Target, a bacterial YCII-related domain-containing protein: MPQYAVVAYDYTDAEALDRRLANREAHLAGVRALAQEGCFLSGGAILDDNGKMVGSSAHFQFADRQALEAWLEIEPYMTGRVWERVDIREVKLFDPST

Starting nanobody, numbered sequentially along the chain: QVQLVESGGGSVQPGESLRLSCQASGRISNLYSMAWYRQAPGKQRELVARITINGAQIYGDSAWGRFTISRDNTRNTVYLQMTSLNVEDTAVYYCNGRSSPGIWSGEEDDYWGRGTQVTVSS

Co-folded model of the target and the binder:
């Protein structure tokens, strides 16, 4: 299955963190569902120097690019105006357990 | 129904910039998202960038760090600003619009322009 790096950056307005916190439970539920299907591999929040969440960095695998794109269109951080910019790159992840 | 017309393509040298425009005729307010795709000879069509109705931007491999998608709702137009162009960016660039999220859409929910040629050569 193709693997993808997804790096997302939050909006920078004064209310951006509030929107992230408000959407966090729905976002995590979706990520857990992907993990159960084997589509979410790793990830977490990008932090600034003060420990504030300002983005996300994650690794996924999907059947193809279109499957990832379709999921992003309904992702709670996309629909909830948390992520302003999302960069996708196909990757080949190293598994250190092998 | 929505018709999409691309413009701004042309021939440029490596390292130069180009801005593509896509004007929608019809009600763009019915579109869930708009995007730029490209297809080089002998290659599959690939997503370059997408902008959703909420203004969020998604960039594929080819655009990462170099291209910017934007939308002007008053002009009913979507732009692709391309910088640091190289020969590998030579392709036909297509404007795409979707009336619903991709997970819910079929082919009839997609609208495509005819494409505009971008050629990067030294």
């Amino acid at each position: 299955m193709p693997q993808y790096a997804v790096v997302a950056y939050d909006y920078t307005d004064a209310e951006a963190l509030d929107r992230r916190l408000a959407n966090r439970e729905a976002h995590l539920a979706g990520v857990r569902a992907l993990a159960q299907e084997g589509c979410f591999l790793s990830g977490g929040a990008i932090l600034d120097d003060n420990g504030k969440m300002v983005g996300s960095s994650a690794h996924f695998q999907f059947a193809d690019r279109q499957a990832l794109e379709a999921w992003l269109e309904i992702e709670p951080y996309m629909t909830g105006r948390v992520w302003e910019r999302v960069d996708i790159r196909e990757v080949k992840l190293f598994d250190p357990s092998t | 129904q929505v018709q999409l017309v691309e413009s701004g393509g042309g021939s440029v040298q490596p390292g130069e910039s180009l801005r593509l425009s896509c004007q929608a005729s019809g009600r763009i307010s019915n579109l869930y998202s708009m995007a730029w795709y490209r297809q080089a000879p002998g290659k599959q069509r690939e997503l370059v960038a997408r902008i959703t109705i909420n203004g969020a931007q998604i960039y594929g491999d080819s655009a990462w760090g170099r291209f910017t998608i934007s939308r002007d709702n008053t002009r009913n137009t979507v732009y692709l600003q391309m910088t640091s162009l190289n020969v590998e960016d030579t392709a036909v660039y297509y404007c795409n619009g979707r009336s619903s999220p991709g997970i819910w859409s079929g082919e009839e929910d997609d609208y495509w322009g005819r494409g505009t040629q971008v050629t990067v050569s030294s």

All structures here are computer models, and the binding outcomes are predicted from them rather than measured.

## Round 1: A56P, I103P

A56P in CDR2 with I103P in CDR3 is predicted to be helpful. Pro56 keeps alanine's contact with target Met78 and adds Arg81, while Pro103 stays against target Ile74 and adds Ala70. Binder Asn54 loses its backbone hydrogen bond to target Tyr11. The proline rings may both extend the contact surface and stiffen the loops. The pair becomes the baseline.

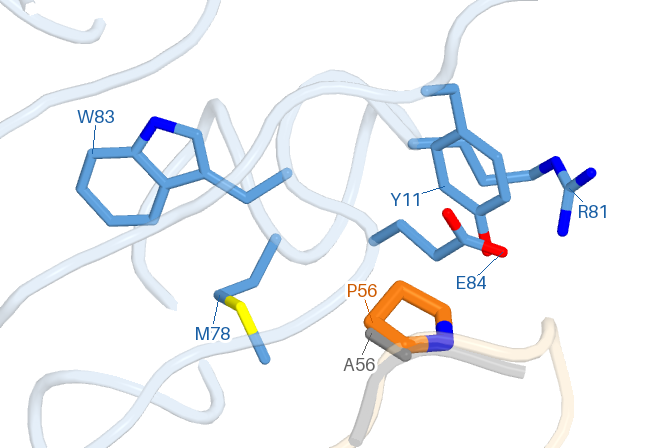
A56P near Met78 and Arg81, with the old side chain gray, the new one orange and target residues blue. Throughout, dashed lines are the polar contacts of just the one model drawn; the text goes by what most predictions agree on, which may be fewer bonds.

## Round 2: Y59L, P101R, G102S

Together, Y59L, P101R and G102S come out far behind in the prediction, with no reliable placement on the target. In the baseline, Tyr59 lies against target Arg85 and pairs its backbone with Val86 and Ile88. Binder Pro101 touches target Ile74, and Gly102 makes a backbone hydrogen bond to target Glu73. Any of these sites could be responsible.

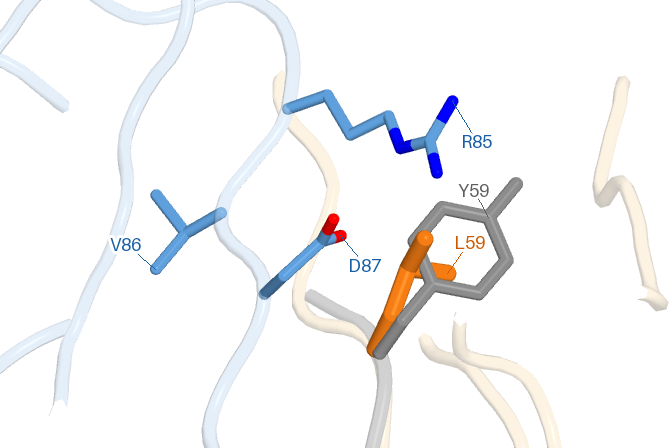
Y59L beside target Arg85, Val86 and Asp87.

## Round 3: G55S, G102N

The predicted effect of G55S with G102N is strongly negative, and the complex is again uncertain. Binder Gly55 only grazes target Tyr11, Arg81 and Glu84. Both substitutions add a polar side chain in place of glycine, which might disturb the shape of either loop.

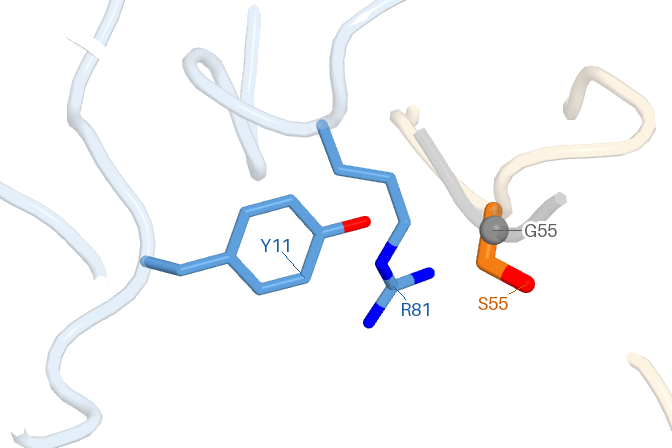
G55S near target Tyr11 and Arg81.

## Round 4: G55W, Y59F

G55W plus Y59F gives a much poorer predicted binder, without a dependable model of the complex. Phe59 removes only a hydroxyl from the ring next to target Arg85, whereas Trp55 adds considerable bulk to CDR2. Tryptophan is the more drastic change, but the two effects cannot be separated.

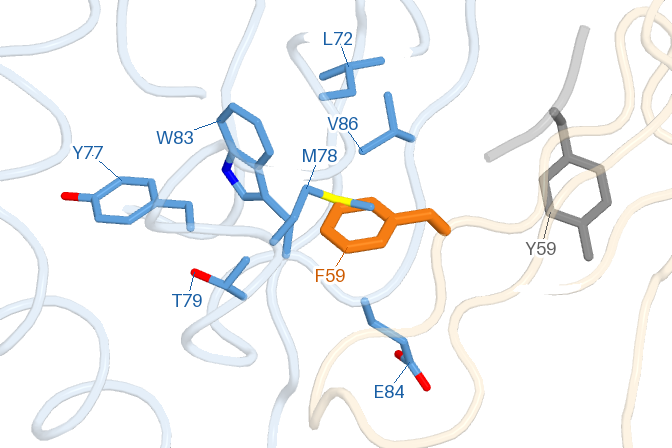
Y59F, with the variant overlaid on the earlier pose and target Leu72, Met78, Trp83 and Val86 among the residues drawn.

## Round 5: P56A, G102D, P103T

Combining P56A, G102D and P103T is predicted to be very harmful, and no binding arrangement is convincing. Both prolines from round 1 are gone. Asp102 also brings negative charge to a position facing target Glu73, so repulsion may contribute.

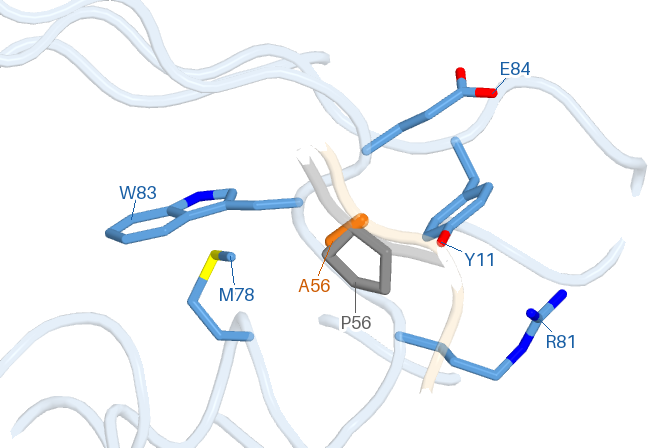
P56A near target Met78 and Arg81.

## Round 6: Y59N, P101L

With Y59N and P101L, the design falls far behind in the prediction and cannot be placed with confidence. Asparagine lacks the broad ring that meets target Arg85. Leucine could suit target Ile74 chemically, but gives up proline's restraint on CDR3.

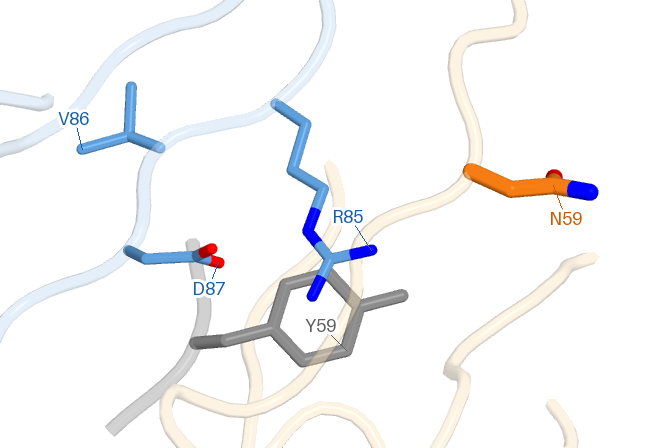
Y59N beside target Arg85, Val86 and Asp87, with the variant overlaid on the earlier pose.

## Round 7: P101F, G102S

P101F with G102S has a large negative predicted effect, again without a trustworthy complex. Since CDR2 is untouched, changing the CDR3 segment that meets target Glu73 and Ile74 is enough to do the damage. The round 1 design remains the baseline.

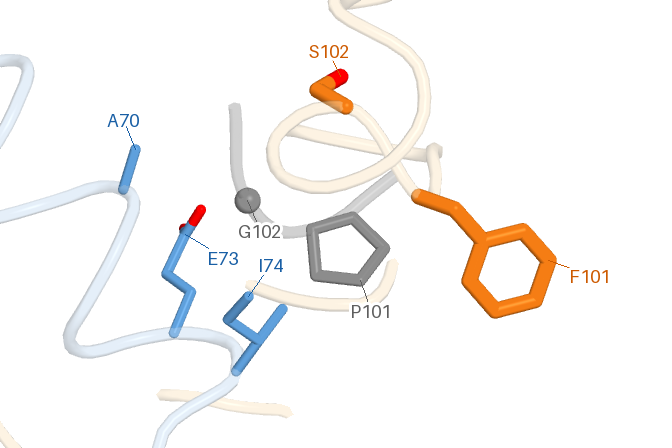
P101F and G102S near target Ala70, Glu73 and Ile74, with the variant overlaid on the earlier pose.

## Round 8: Y32H, I53S

Y32H in CDR1 and I53S in CDR2 come out ahead in the prediction. Tyr32 rests against target Glu73 and hydrogen-bonds to its backbone, whereas His32 only brushes that residue. Neither isoleucine nor serine at binder position 53 makes lasting contact. The contacts do not explain the gain, but both substitutions enter the baseline.

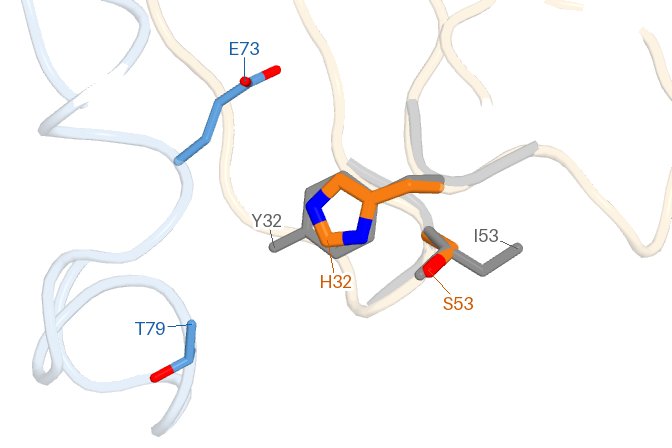
Y32H and I53S with target Glu73 and Thr79.

## Round 9: P56V, Q57M

The design carrying P56V and Q57M is a far poorer predicted binder. Val56 keeps target Met78 but loses Arg81, while Met57 preserves the backbone hydrogen bonds to target Glu84 and Val86. Binder Arg50, Ile58 and Pro101 lose close contact with target Glu73, Leu72 and Ile74, respectively, suggesting a looser fit along the helix.

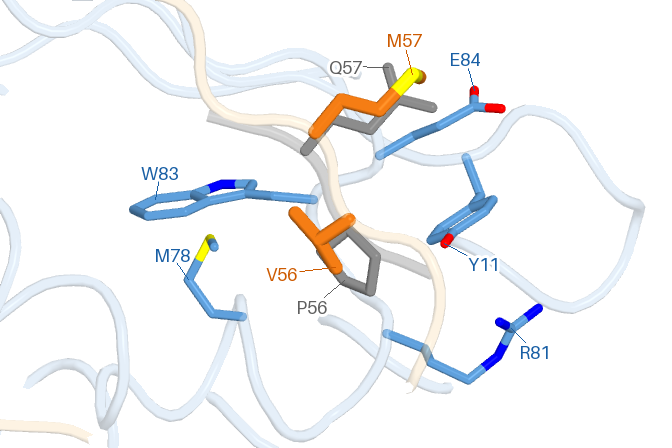
P56V and Q57M near target Met78, Arg81 and Glu84.

## Round 10: G55D, G102L, P103W

G55D, G102L and P103W are together predicted to be harmful. Asp55 remains at the margin of the interface. Leu102 gains contact with target Glu69, Ala70 and Glu73, and Trp103 adds Glu73. However, binder Arg50 switches its salt bridge from target Glu73 to Glu69, and binder Leu47 loses Glu69. The extra bulk may be displacing more useful interactions.

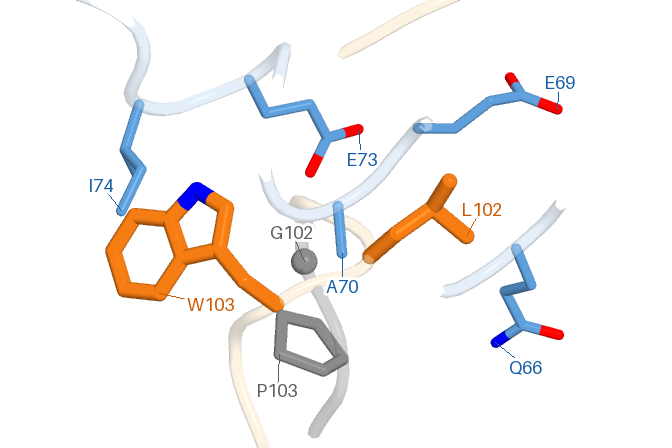
G102L and P103W near target Glu69, Ala70, Glu73 and Ile74, with the old binder overlaid on the new pose.

## Round 11: I58V, Y59R, P103V

The predicted effect of I58V, Y59R and P103V is sharply negative. The shorter Val58 keeps target Leu72 and Ile88 but loses Met78, while Val103 matches proline's contacts. Arg59 retains the backbone pairing and forms a salt bridge with target Asp87, yet sits close to the positively charged Arg85. That repulsion may outweigh the new bridge.

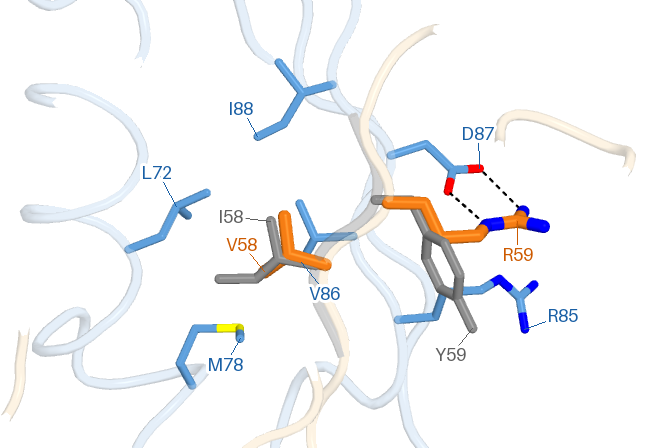
Y59R and I58V with target Leu72, Met78, Arg85, Asp87 and Ile88.

## Round 12: G55Y, R98S

G55Y with R98S comes out behind in the prediction. The nanobody shifts, with Tyr55 reaching target Glu73 and Met78, and Pro56 gaining target Trp83, Glu84 and Arg85. Ser98 cannot reproduce arginine's salt bridge to Glu73, and binder Arg50 loses its bridge too. Leaving this acidic residue without its positive partners is a plausible cost.

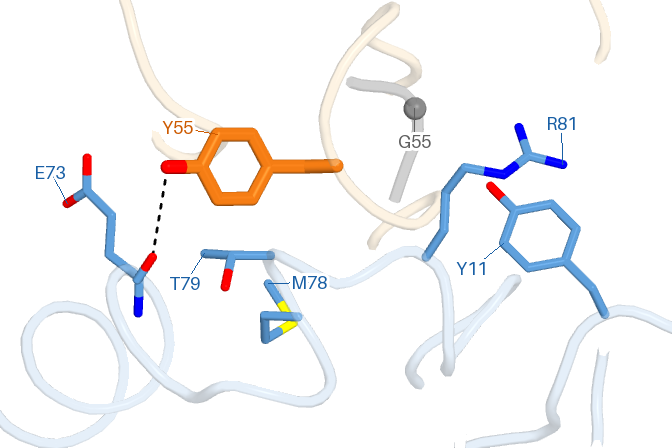
G55Y with target Glu73, Met78 and Arg81.

## Round 13: T52L

T52L alone yields a better predicted binder. Thr52 has no persistent contact with the target, but Leu52 reaches target Met78. A longer, nonpolar side chain suits methionine's hydrophobic surface and probably accounts for the gain. Leu52 joins the baseline.

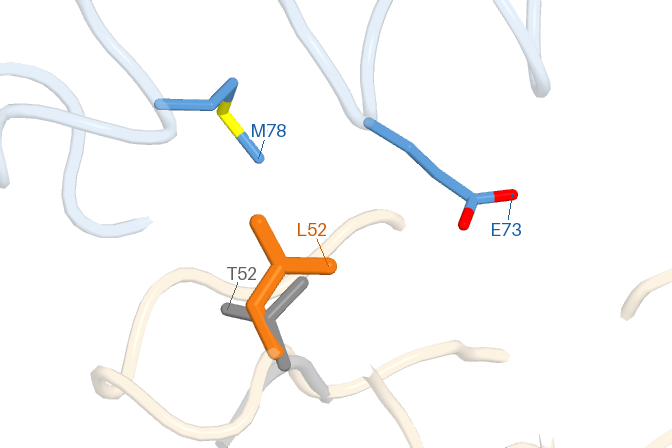
T52L beside target Glu73 and Met78.

## Round 14: I58V, G102P, G106S

I58V, G102P and G106S are jointly predicted to be helpful. Val58 keeps target Ile88 while giving up Leu72 and Met78, and Ser106 stays clear of the target. Pro102 trades glycine's backbone hydrogen bond for ring contacts with target Ala70 and Glu73. Binder Arg98 settles against Glu73, while binder Pro103 and Trp104 lose contact with the helix.

Unlike the other replacements tried at 102, proline is both compact and rigid, which may suit this loop. I58V also appeared in round 11, so it is tolerated here without being shown to help. All three are carried forward.

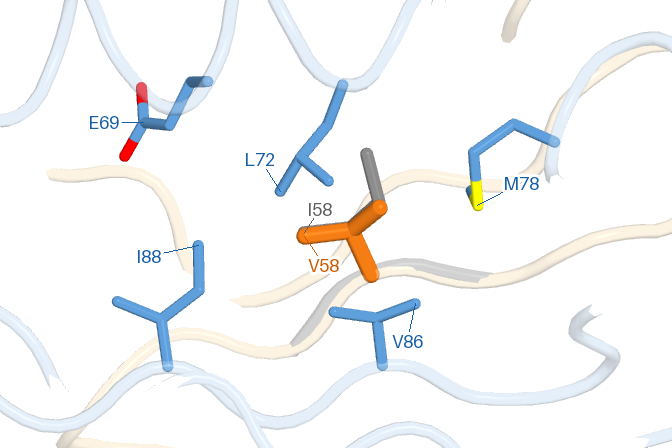
I58V near target Leu72, Met78 and Ile88.

## Round 15: L52I, Y59K

L52I plus Y59K is predicted to be severely harmful. Ile52, branched closer to the backbone than leucine, hardly reaches target Met78. Lys59 preserves the backbone pairing but puts positive charge beside target Arg85, as arginine did. Binder His32, Asn54 and Pro101 also lose contacts. Both poorer packing and repulsion could contribute.

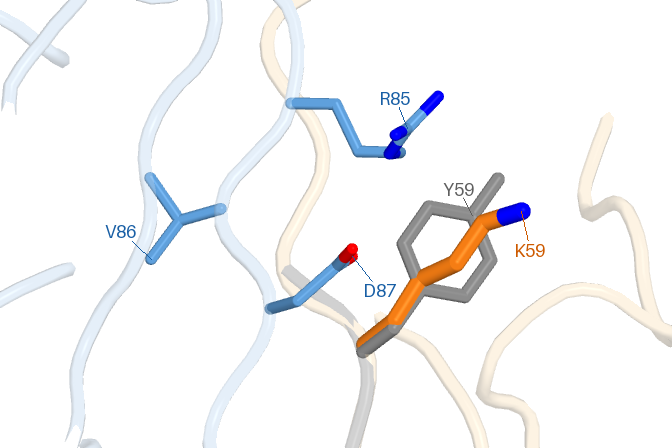
Y59K beside target Arg85, Val86 and Asp87.

## Round 16: V58R, R98F

V58R and R98F leave the design far behind in the prediction, with no credible docking arrangement. Arg58 introduces a long, charged side chain where valine meets the hydrophobic target Ile88, and Phe98 cannot form the salt bridge to target Glu73. Either mismatch could be responsible.

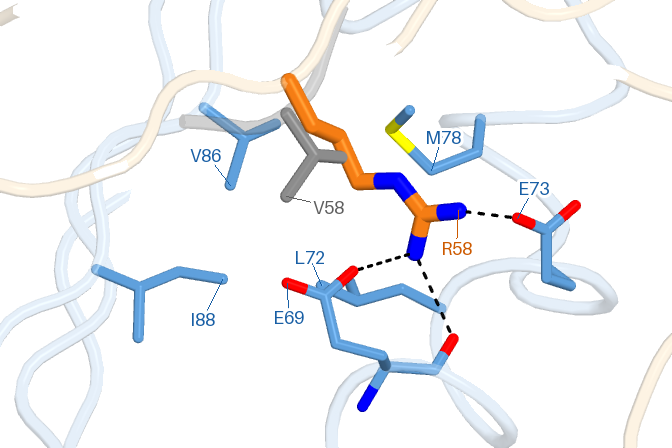
V58R near target Leu72, Met78, Val86 and Ile88.

## Round 17: G55P, Q57R

For G55P with Q57R, the predicted effect is strongly negative. Arg57 keeps the backbone pairing and adds a salt bridge to target Glu84, while Pro55 makes only glancing contact. Binder Asn54 loses its hydrogen bond to the target Met78 backbone, and Pro56 loses target Arg81, suggesting that CDR2 is distorted. The baseline is unchanged.

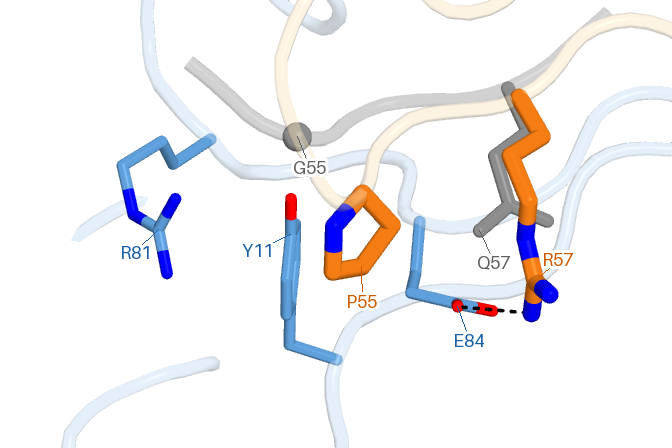
Q57R and G55P near target Tyr11, Arg81 and Glu84.

## Final design

The round 14 design is the best overall and a far better predicted binder than the start, with a confidently modelled interface. It carries Y32H, T52L, I53S, A56P, I58V, G102P, I103P and G106S.

Final sequence: QVQLVESGGGSVQPGESLRLSCQASGRISNLHSMAWYRQAPGKQRELVARILSNGPQVYGDSAWGRFTISRDNTRNTVYLQMTSLNVEDTAVYYCNGRSSPPPWSSEEDDYWGRGTQVTVSS

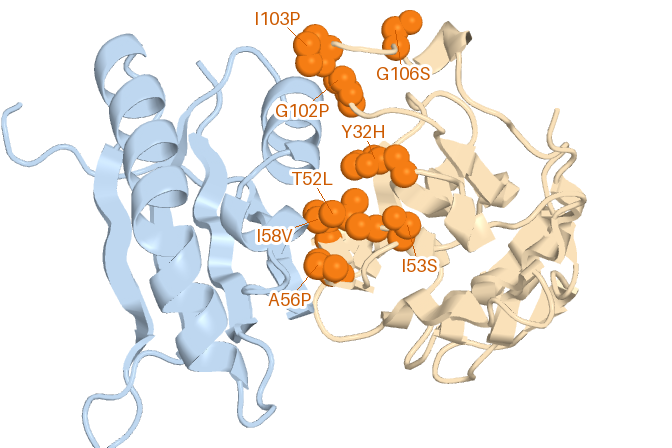
The final complex, with the target pale blue, the binder pale orange and the side chains that differ from the start as orange spheres.

## What the predictions favor

Along the target strand from Glu84 to Glu90, the predictions favor backbone pairing through binder Gln57, Tyr59 and Asp61. Among the side chains, Tyr59 lies against target Arg85, a hydrophobic residue at 58 meets target Ile88, Trp64 covers target Asp87 and Arg89, and Asp61 forms a salt bridge with target Arg65.

On the helical face, target Glu73 is best served by positive charge from binder Arg50 and Arg98, with His32 hydrogen-bonding to it in the final model. Compact prolines at binder 101 and 102 cover target Ile74 and Ala70. Target Met78 suits nonpolar neighbors, namely Pro56 and Leu52, the only substitution shown to help on its own. Binder Asn54 adds hydrogen bonds to the target backbone nearby.

The predictions disfavor replacing binder Gly55, Tyr59, Arg98 or Pro101, putting polar or bulky residues at 102, and placing positive charge next to target Arg85. These cautions all come from combined substitutions, so individual blame is uncertain. New salt bridges and larger side chains are not enough to improve predicted binding when the existing fit is disturbed.